# Designing a minibinder against 4-hydroxybenzoyl-CoA thioesterase

A phenylalanine in a loop is the landmark of this site on 4-hydroxybenzoyl-CoA thioesterase from Vibrionaceae. A 94-residue minibinder gathers side chains from a helix, a loop and a strand around its ring. Every structure and outcome here is computed, with no experimental confirmation.

Target sequence: MSTVHLRAEATIVTSFQDADPMGVIYHGNYFRFFEEARRLLMEKIDYGYRDMEASGFLWPVIDANVRYIKAIEYNQTIRIIATLAEWENRLKVDYLITDPQSGKRLCKGHTVQVPVRLDNKELQFEAPKVLEDKLLAYSALSAELGAHFHD

Starting binder: MKVIVIVVVDTAEDLLEVLYILFEGYLQHRKLMPEKMRVRVREENGKYIVTITLTRKQAEIMLKALEEFLGNEDVDQPILRKMIRAFREGLRRS

Predicted complex (target, then binder):
Amino acid sequence: MSTVHLRAEATIVTSFQDADPMGVIYHGNYFRFFEEARRLLMEKIDYGYRDMEASGFLWPVIDANVRYIKAIEYNQTIRIIATLAEWENRLKVDYLITDPQSGKRLCKGHTVQVPVRLDNKELQFEAPKVLEDKLLAYSALSAELGAHFHD
Amino acid sequence: MKVIVIVVVDTAEDLLEVLYILFEGYLQHRKLMPEKMRVRVREENGKYIVTITLTRKQAEIMLKALEEFLGNEDVDQPILRKMIRAFREGLRRS
């Protein structure tokens, strides 16, 4: 199970409202771009924000990192790729933002979320069973769909 | 024998840093700590209170891990030093 291959991507066009007066995207908006791709990633395993809460866990982000490689301007098409990097002890998601036309890298980063039980506010040092089950179900479904379409 | 360590911080950002540091210290030394420490968070009077319950041996391991983070640019040094003081105090009382 530790070799789960889960990724998602979003393509957006940046807006003028996201930029500073020089036309460069505010650094804080990069986390919004990451969050959009992470939302799609978690939806693939049916474990979005509402599912997390329903399962009895808060998933605070305890670490976030961004490396700015090339400036992103308004009215620019960007591709955000979210990849599940770690899940067994913490939920680590890696992000890559590229220019979809040229393939050039614009930004990379990661987020780390950890599970906190809603009922007693205790930090957990291992992924809850619900996350493992969601990942297993996704892996099984993906293998089944692949088998059906190859014939 | 259990040690109780209490860390109090004023902001959500500082709380997240405490949790980050605890998690990183735990992961770096988890082979030496087969039993997990218990970490509980509550908000009281506009402050965040982190209560850590662990064995004396685990507290000594965690204190060493925290001390190894001194000077690490990825870790907020004021918060780290507050945590080191809290672990030292918890060990002194045990």

That phenylalanine is target F125, initially touched by binder F23, Y26, M37 and V39. The binder's first helix also meets target I62, D63, N89 and R90, while its second strand runs beside target residues N120 to L123. Each design alters the running best, which begins as the starting binder.

## The strand and the middle of the helix

Q: Does R38K make this a weaker binder of the target?

A: No, predicted binding is about the same. On the binder's strand, R38 forms a salt bridge with target E122. Lysine keeps the positive charge and the contact but loses the bridge, which suggests that the bridge adds little. The change is not kept.

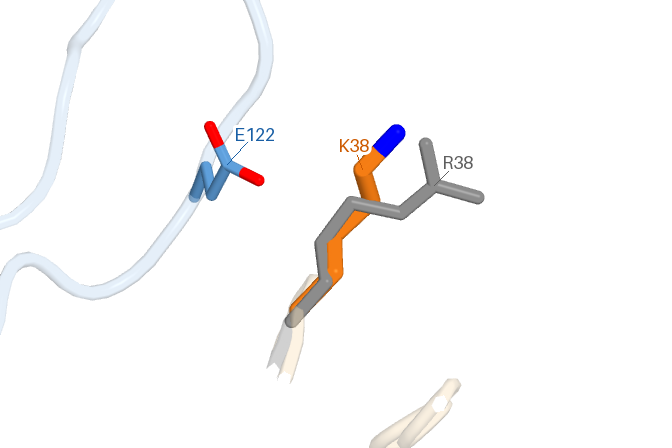
R38K beside target E122, with the old side chain gray, the new one orange and the target's residues blue, as in all the close-ups. Throughout, dashed lines are the polar contacts of just the one model drawn; a bond that most other predictions lack is treated as absent in the text.

Q: Relative to the running best, would F23I with R40S be expected to raise or lower binding?

A: Lower it, most likely. From the binder's helix, F23 reaches target N89, R90, V114, L123 and F125, whereas the shorter, branched isoleucine reaches only F125. On the strand, serine gives up R40's salt bridge to target E122 and its hydrogen bond to the backbone of target N120. This design cannot separate the two losses, and neither change is kept.

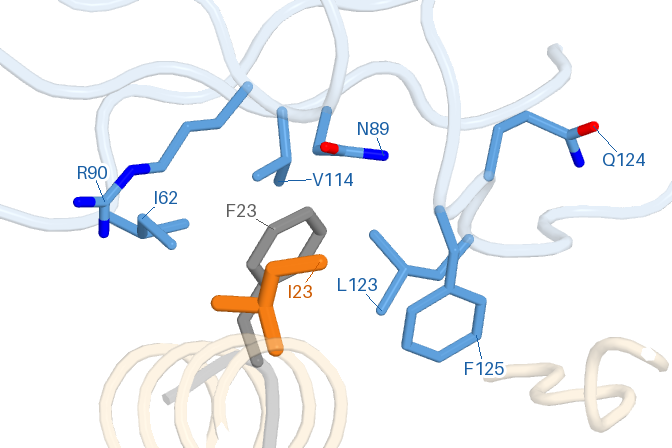
F23I among target residues including N89, R90, V114, L123 and F125.

Q: Would V41L hurt how this binder sticks to the target?

A: No, it is predicted to help. Both residues make a backbone hydrogen bond from the binder's strand to target K121, but the longer leucine also reaches target V116. That added nonpolar contact probably explains the gain. V41L joins the running best.

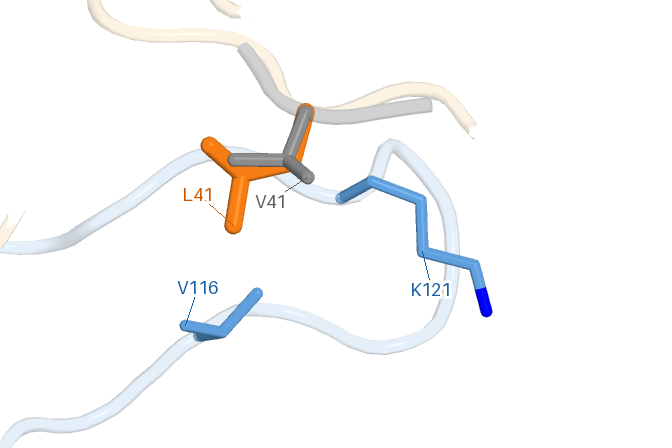
V41L with target V116 and K121.

Q: Does combining F23W and L27K tend to improve or spoil binding?

A: It tends to spoil predicted binding. Tryptophan keeps most of binder F23's partners, gaining target I62 and losing L123. One helical turn along, binder L27 rests against target N89 and R90, and lysine replaces those contacts with a positive charge near R90. Repulsion is a plausible cause, though the bulkier ring may also contribute. Both changes are dropped.

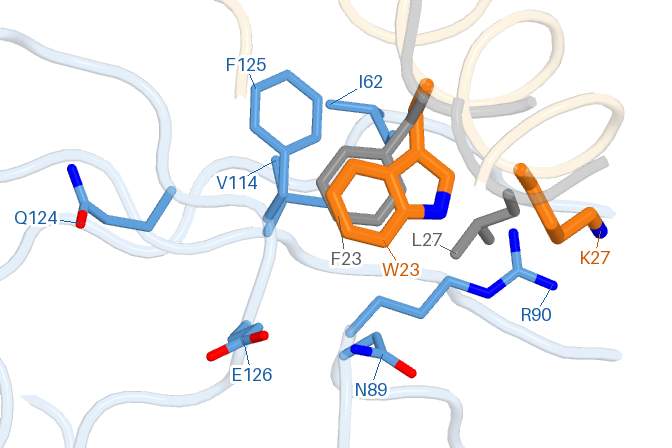
F23W and L27K with target residues including I62, N89, R90, V114 and F125.

Q: Do F23V and V39R together make this a weaker binder?

A: Yes, far weaker in the prediction. The binder can no longer be placed reliably, so its new contacts are unknown. Before the changes, binder F23 and V39 both touch target L123 and F125. Shrinking one and making the other long and charged may disrupt that hydrophobic cluster. The running best still carries only V41L.

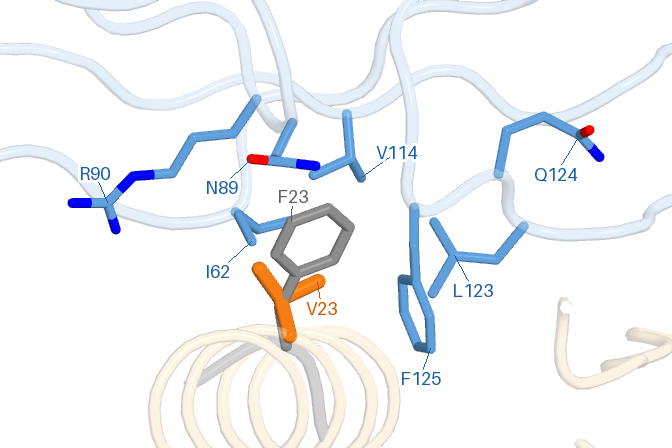
F23V with target residues including N89, R90, V114, L123 and F125.

## The patch at target I62 and D63, and the paired strand

Q: Would Y20K be expected to raise or lower binding compared with the running best?

A: Raise it, most likely. On the binder's helix, Y20 lies against target I62 and D63. Lysine preserves both contacts and adds a salt bridge to D63. Its hydrocarbon stem and charged tip seem well suited to a nonpolar residue beside an acid. Y20K is carried forward with V41L.

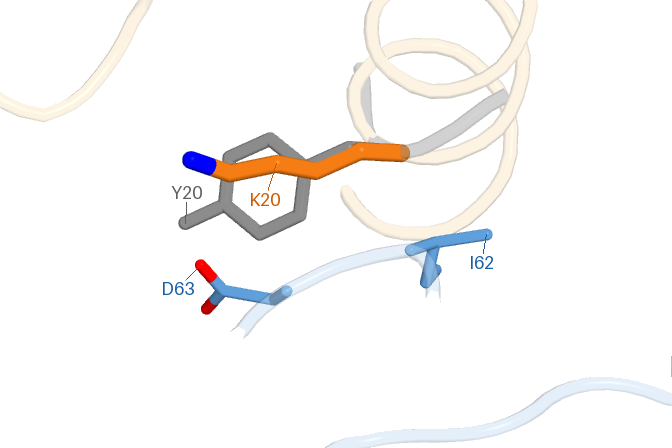
Y20K beside target I62 and D63.

Q: Would V39Q hurt the binder's hold on the target?

A: Yes, it is predicted to hurt badly. Binder V39 nestles against target L123 and F125 and shares a backbone hydrogen bond with L123. With glutamine, no dependable bound arrangement emerges. Since this change comes alone, it suggests that a longer, polar side chain fits poorly here. Valine stays.

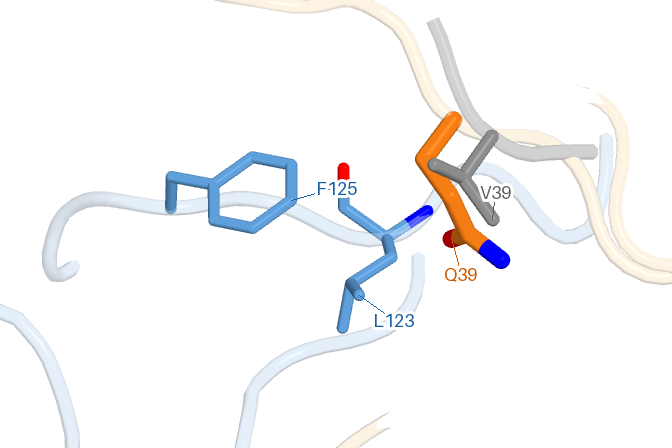
V39Q with target L123 and F125.

Q: Do L16V and K20R together tend to improve or spoil binding?

A: They tend to spoil modelled binding. At position 16 of the binder's helix, valine touches target I62 just as leucine does. Arginine at 20 still meets target I62 and D63 but makes no salt bridge, despite its charge. The missing bridge may be responsible, although the smaller valine cannot be ruled out. Neither change is kept.

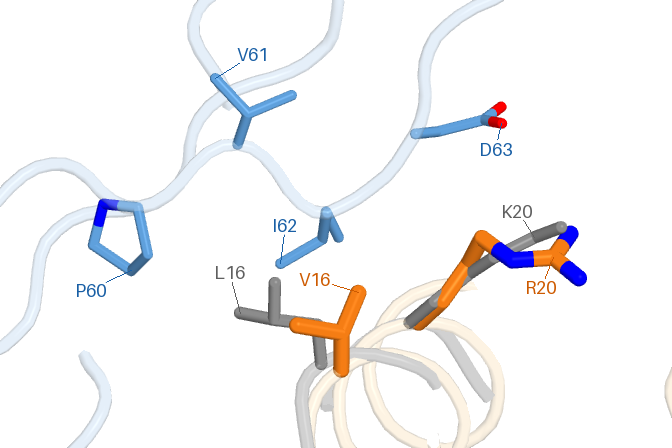
K20R and L16V with target P60, V61, I62 and D63.

## The salt bridges and their neighbours

Q: Does R40A weaken the binder?

A: No, computed binding is essentially unchanged. Binder R40 lies along target E122 and pairs with its charge, while alanine only grazes target K121 and E122. This bridge from the strand appears dispensable. The running best keeps R40.

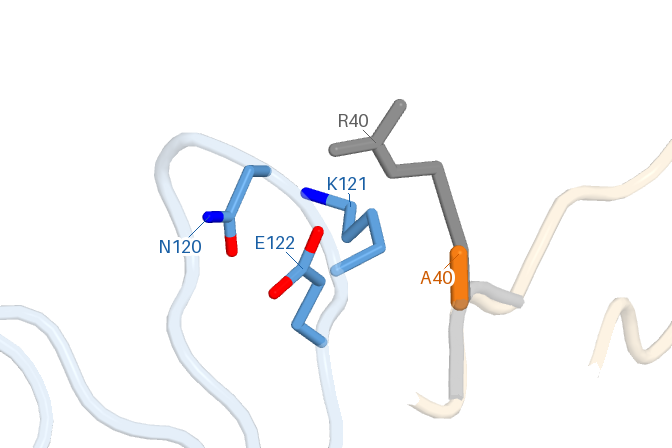
R40A near target N120, K121 and E122.

Q: Relative to the running best, should E24S raise or lower binding?

A: Neither; predicted binding stays about level. On the binder's helix, E24 forms a salt bridge with target R90, and serine has no consistent target partner. Such bridges can be worth little because water competes for both charges, which may be the case here. E24 remains.

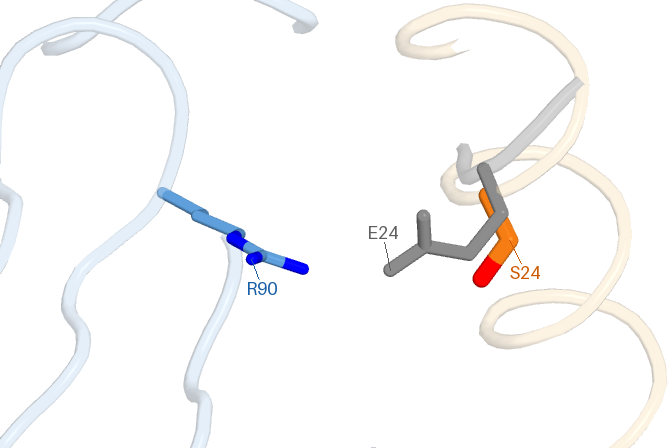
E24S near target R90.

Q: Would K20L with L41W hurt how the binder sticks?

A: Yes, the predicted loss is large. Leucine at binder position 20 keeps target I62 but loses D63 and the salt bridge. Tryptophan at 41 leans on target K121, without the backbone hydrogen bond or the contact with target V116. Binder R40 also loses its bridge to target E122, hinting that the large ring displaces the strand. The damage cannot be assigned to one change, and both are dropped.

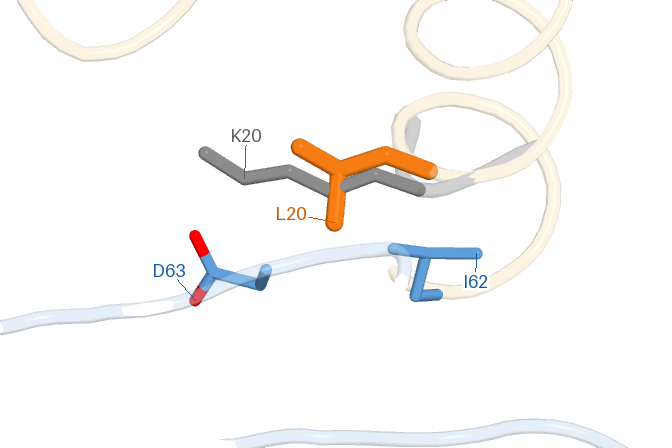
K20L beside target I62 and D63.

## The hydrophobic surface at target L123 and F125

Q: Does pairing L19M with F23M tend to improve or spoil binding?

A: It tends to improve predicted binding. On the binder's helix, M19 keeps leucine's contact with target I62 and extends to target L123. Binder M23 retains target N89, V114 and F125 but lets go of R90 and L123, and binder L22 now touches F125 too. Flexible methionines may let the helix settle more snugly, though neither is tested alone. Both join Y20K and V41L in the running best.

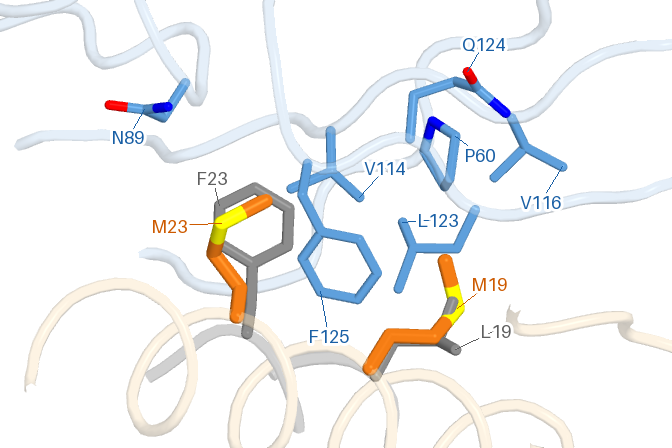
F23M and L19M with target residues including N89, V114, L123 and F125.

Q: Does V39A make this a weaker binder?

A: No, modelled binding hardly moves. Alanine keeps the backbone hydrogen bond to target L123 and the contact with target F125. It loses valine's side-chain contact with L123, but binder L22 now reaches that residue and perhaps compensates. A small nonpolar residue seems sufficient in this setting. The running best retains V39.

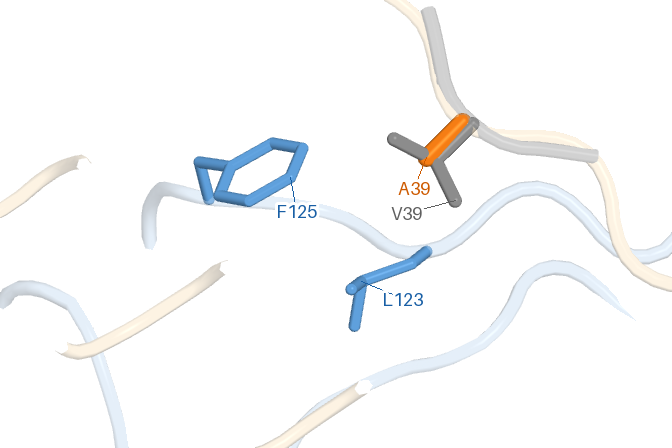
V39A with target L123 and F125.

## Polar contacts at target E122, N89 and D63

Q: Would R38E be expected to raise or lower binding relative to the running best?

A: Neither; it would likely leave predicted binding unchanged. The salt bridge from binder R38 to target E122 gives way to two neighbouring negative charges. The contacts do not explain why this goes unpenalized, but the result agrees with R38K. The change is not kept.

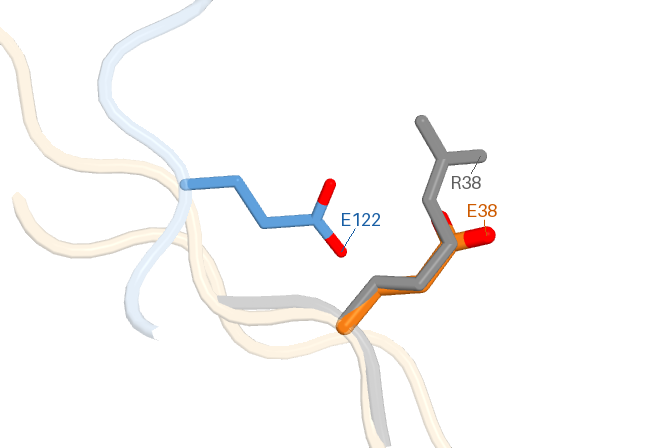
R38E beside target E122.

Q: Would R30K hurt the binder's grip on the target?

A: No, no real effect is predicted. From position 30 of the binder's helix, arginine and lysine each form a hydrogen bond with target N89, so either donor appears adequate. R30 stays.

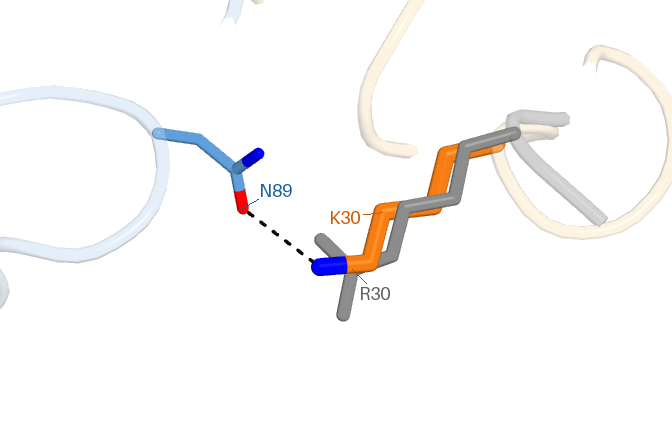
R30K beside target N89.

Q: Do K20E and R38G together tend to improve or spoil binding?

A: They tend to spoil computed binding. Glutamate at binder position 20 still touches target I62 and D63, but it faces D63 with a like charge in place of a salt bridge. Glycine at 38 scarcely reaches target E122. Because position 38 tolerates other changes, K20E is the likelier cause, though glycine could also loosen the strand. Both are dropped.

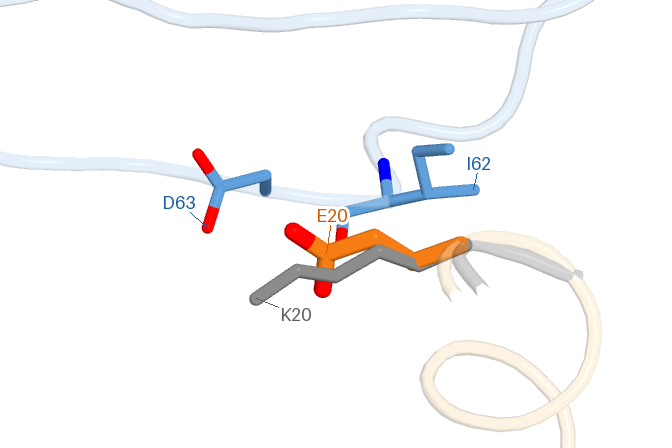
K20E beside target I62 and D63.

Q: Does combining R30K with R38E weaken the binder?

A: No, predicted binding is much the same, as it is with each change alone. Binder K30 preserves the hydrogen bond to target N89, and binder E38 trades the salt bridge for a like charge near target E122. Binder R40 also picks up a contact with target N120. Neither change is carried forward.

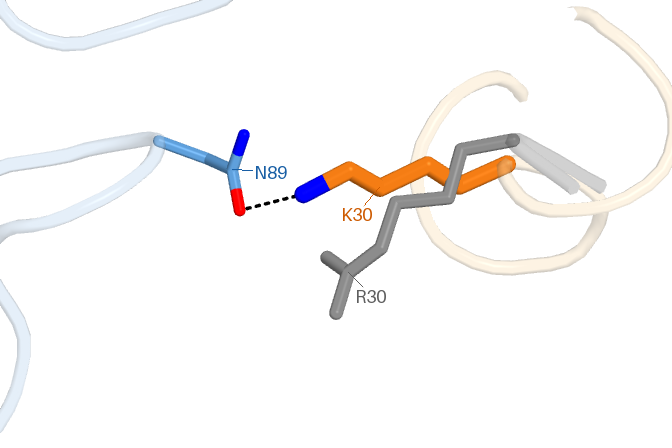
R30K with target N89.

## The whole interface

The best design overall carries L19M, Y20K, F23M and V41L. It is predicted to bind far better than the starting binder, and its interface is modelled with confidence.

Final binder: MKVIVIVVVDTAEDLLEVMKILMEGYLQHRKLMPEKMRVRLREENGKYIVTITLTRKQAEIMLKALEEFLGNEDVDQPILRKMIRAFREGLRRS

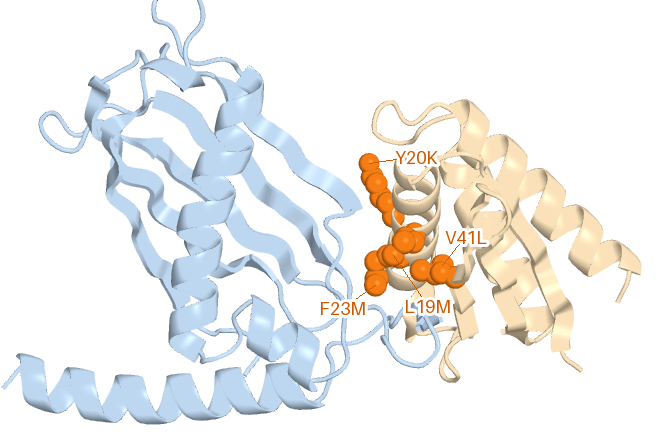
The final complex, with the target pale blue, the binder pale orange and the side chains that differ from the start as orange spheres.

The predictions favor a helix that covers target I62, V114, L123 and F125 with nonpolar side chains. Methionines at binder positions 19 and 23 do this well as a pair, alongside binder L16, L22 and Y26. At binder position 20 the preferred residue is lysine, the only one tried that forms a salt bridge with target D63.

On the strand, the predictions favor backbone hydrogen bonds to target K121 and L123, a small nonpolar residue such as valine or alanine at binder position 39, and leucine at 41 to reach target V116. The salt bridges from binder positions 24, 38 and 40 each appear optional, and position 30 accepts arginine or lysine.

The clearest thing to avoid is a long polar side chain at binder position 39. With less certainty, because these changes come in pairs, the predictions also disfavor leucine, glutamate or arginine at 20, valine, isoleucine or tryptophan at 23, tryptophan at 41, and a positive charge at 27 beside target R90.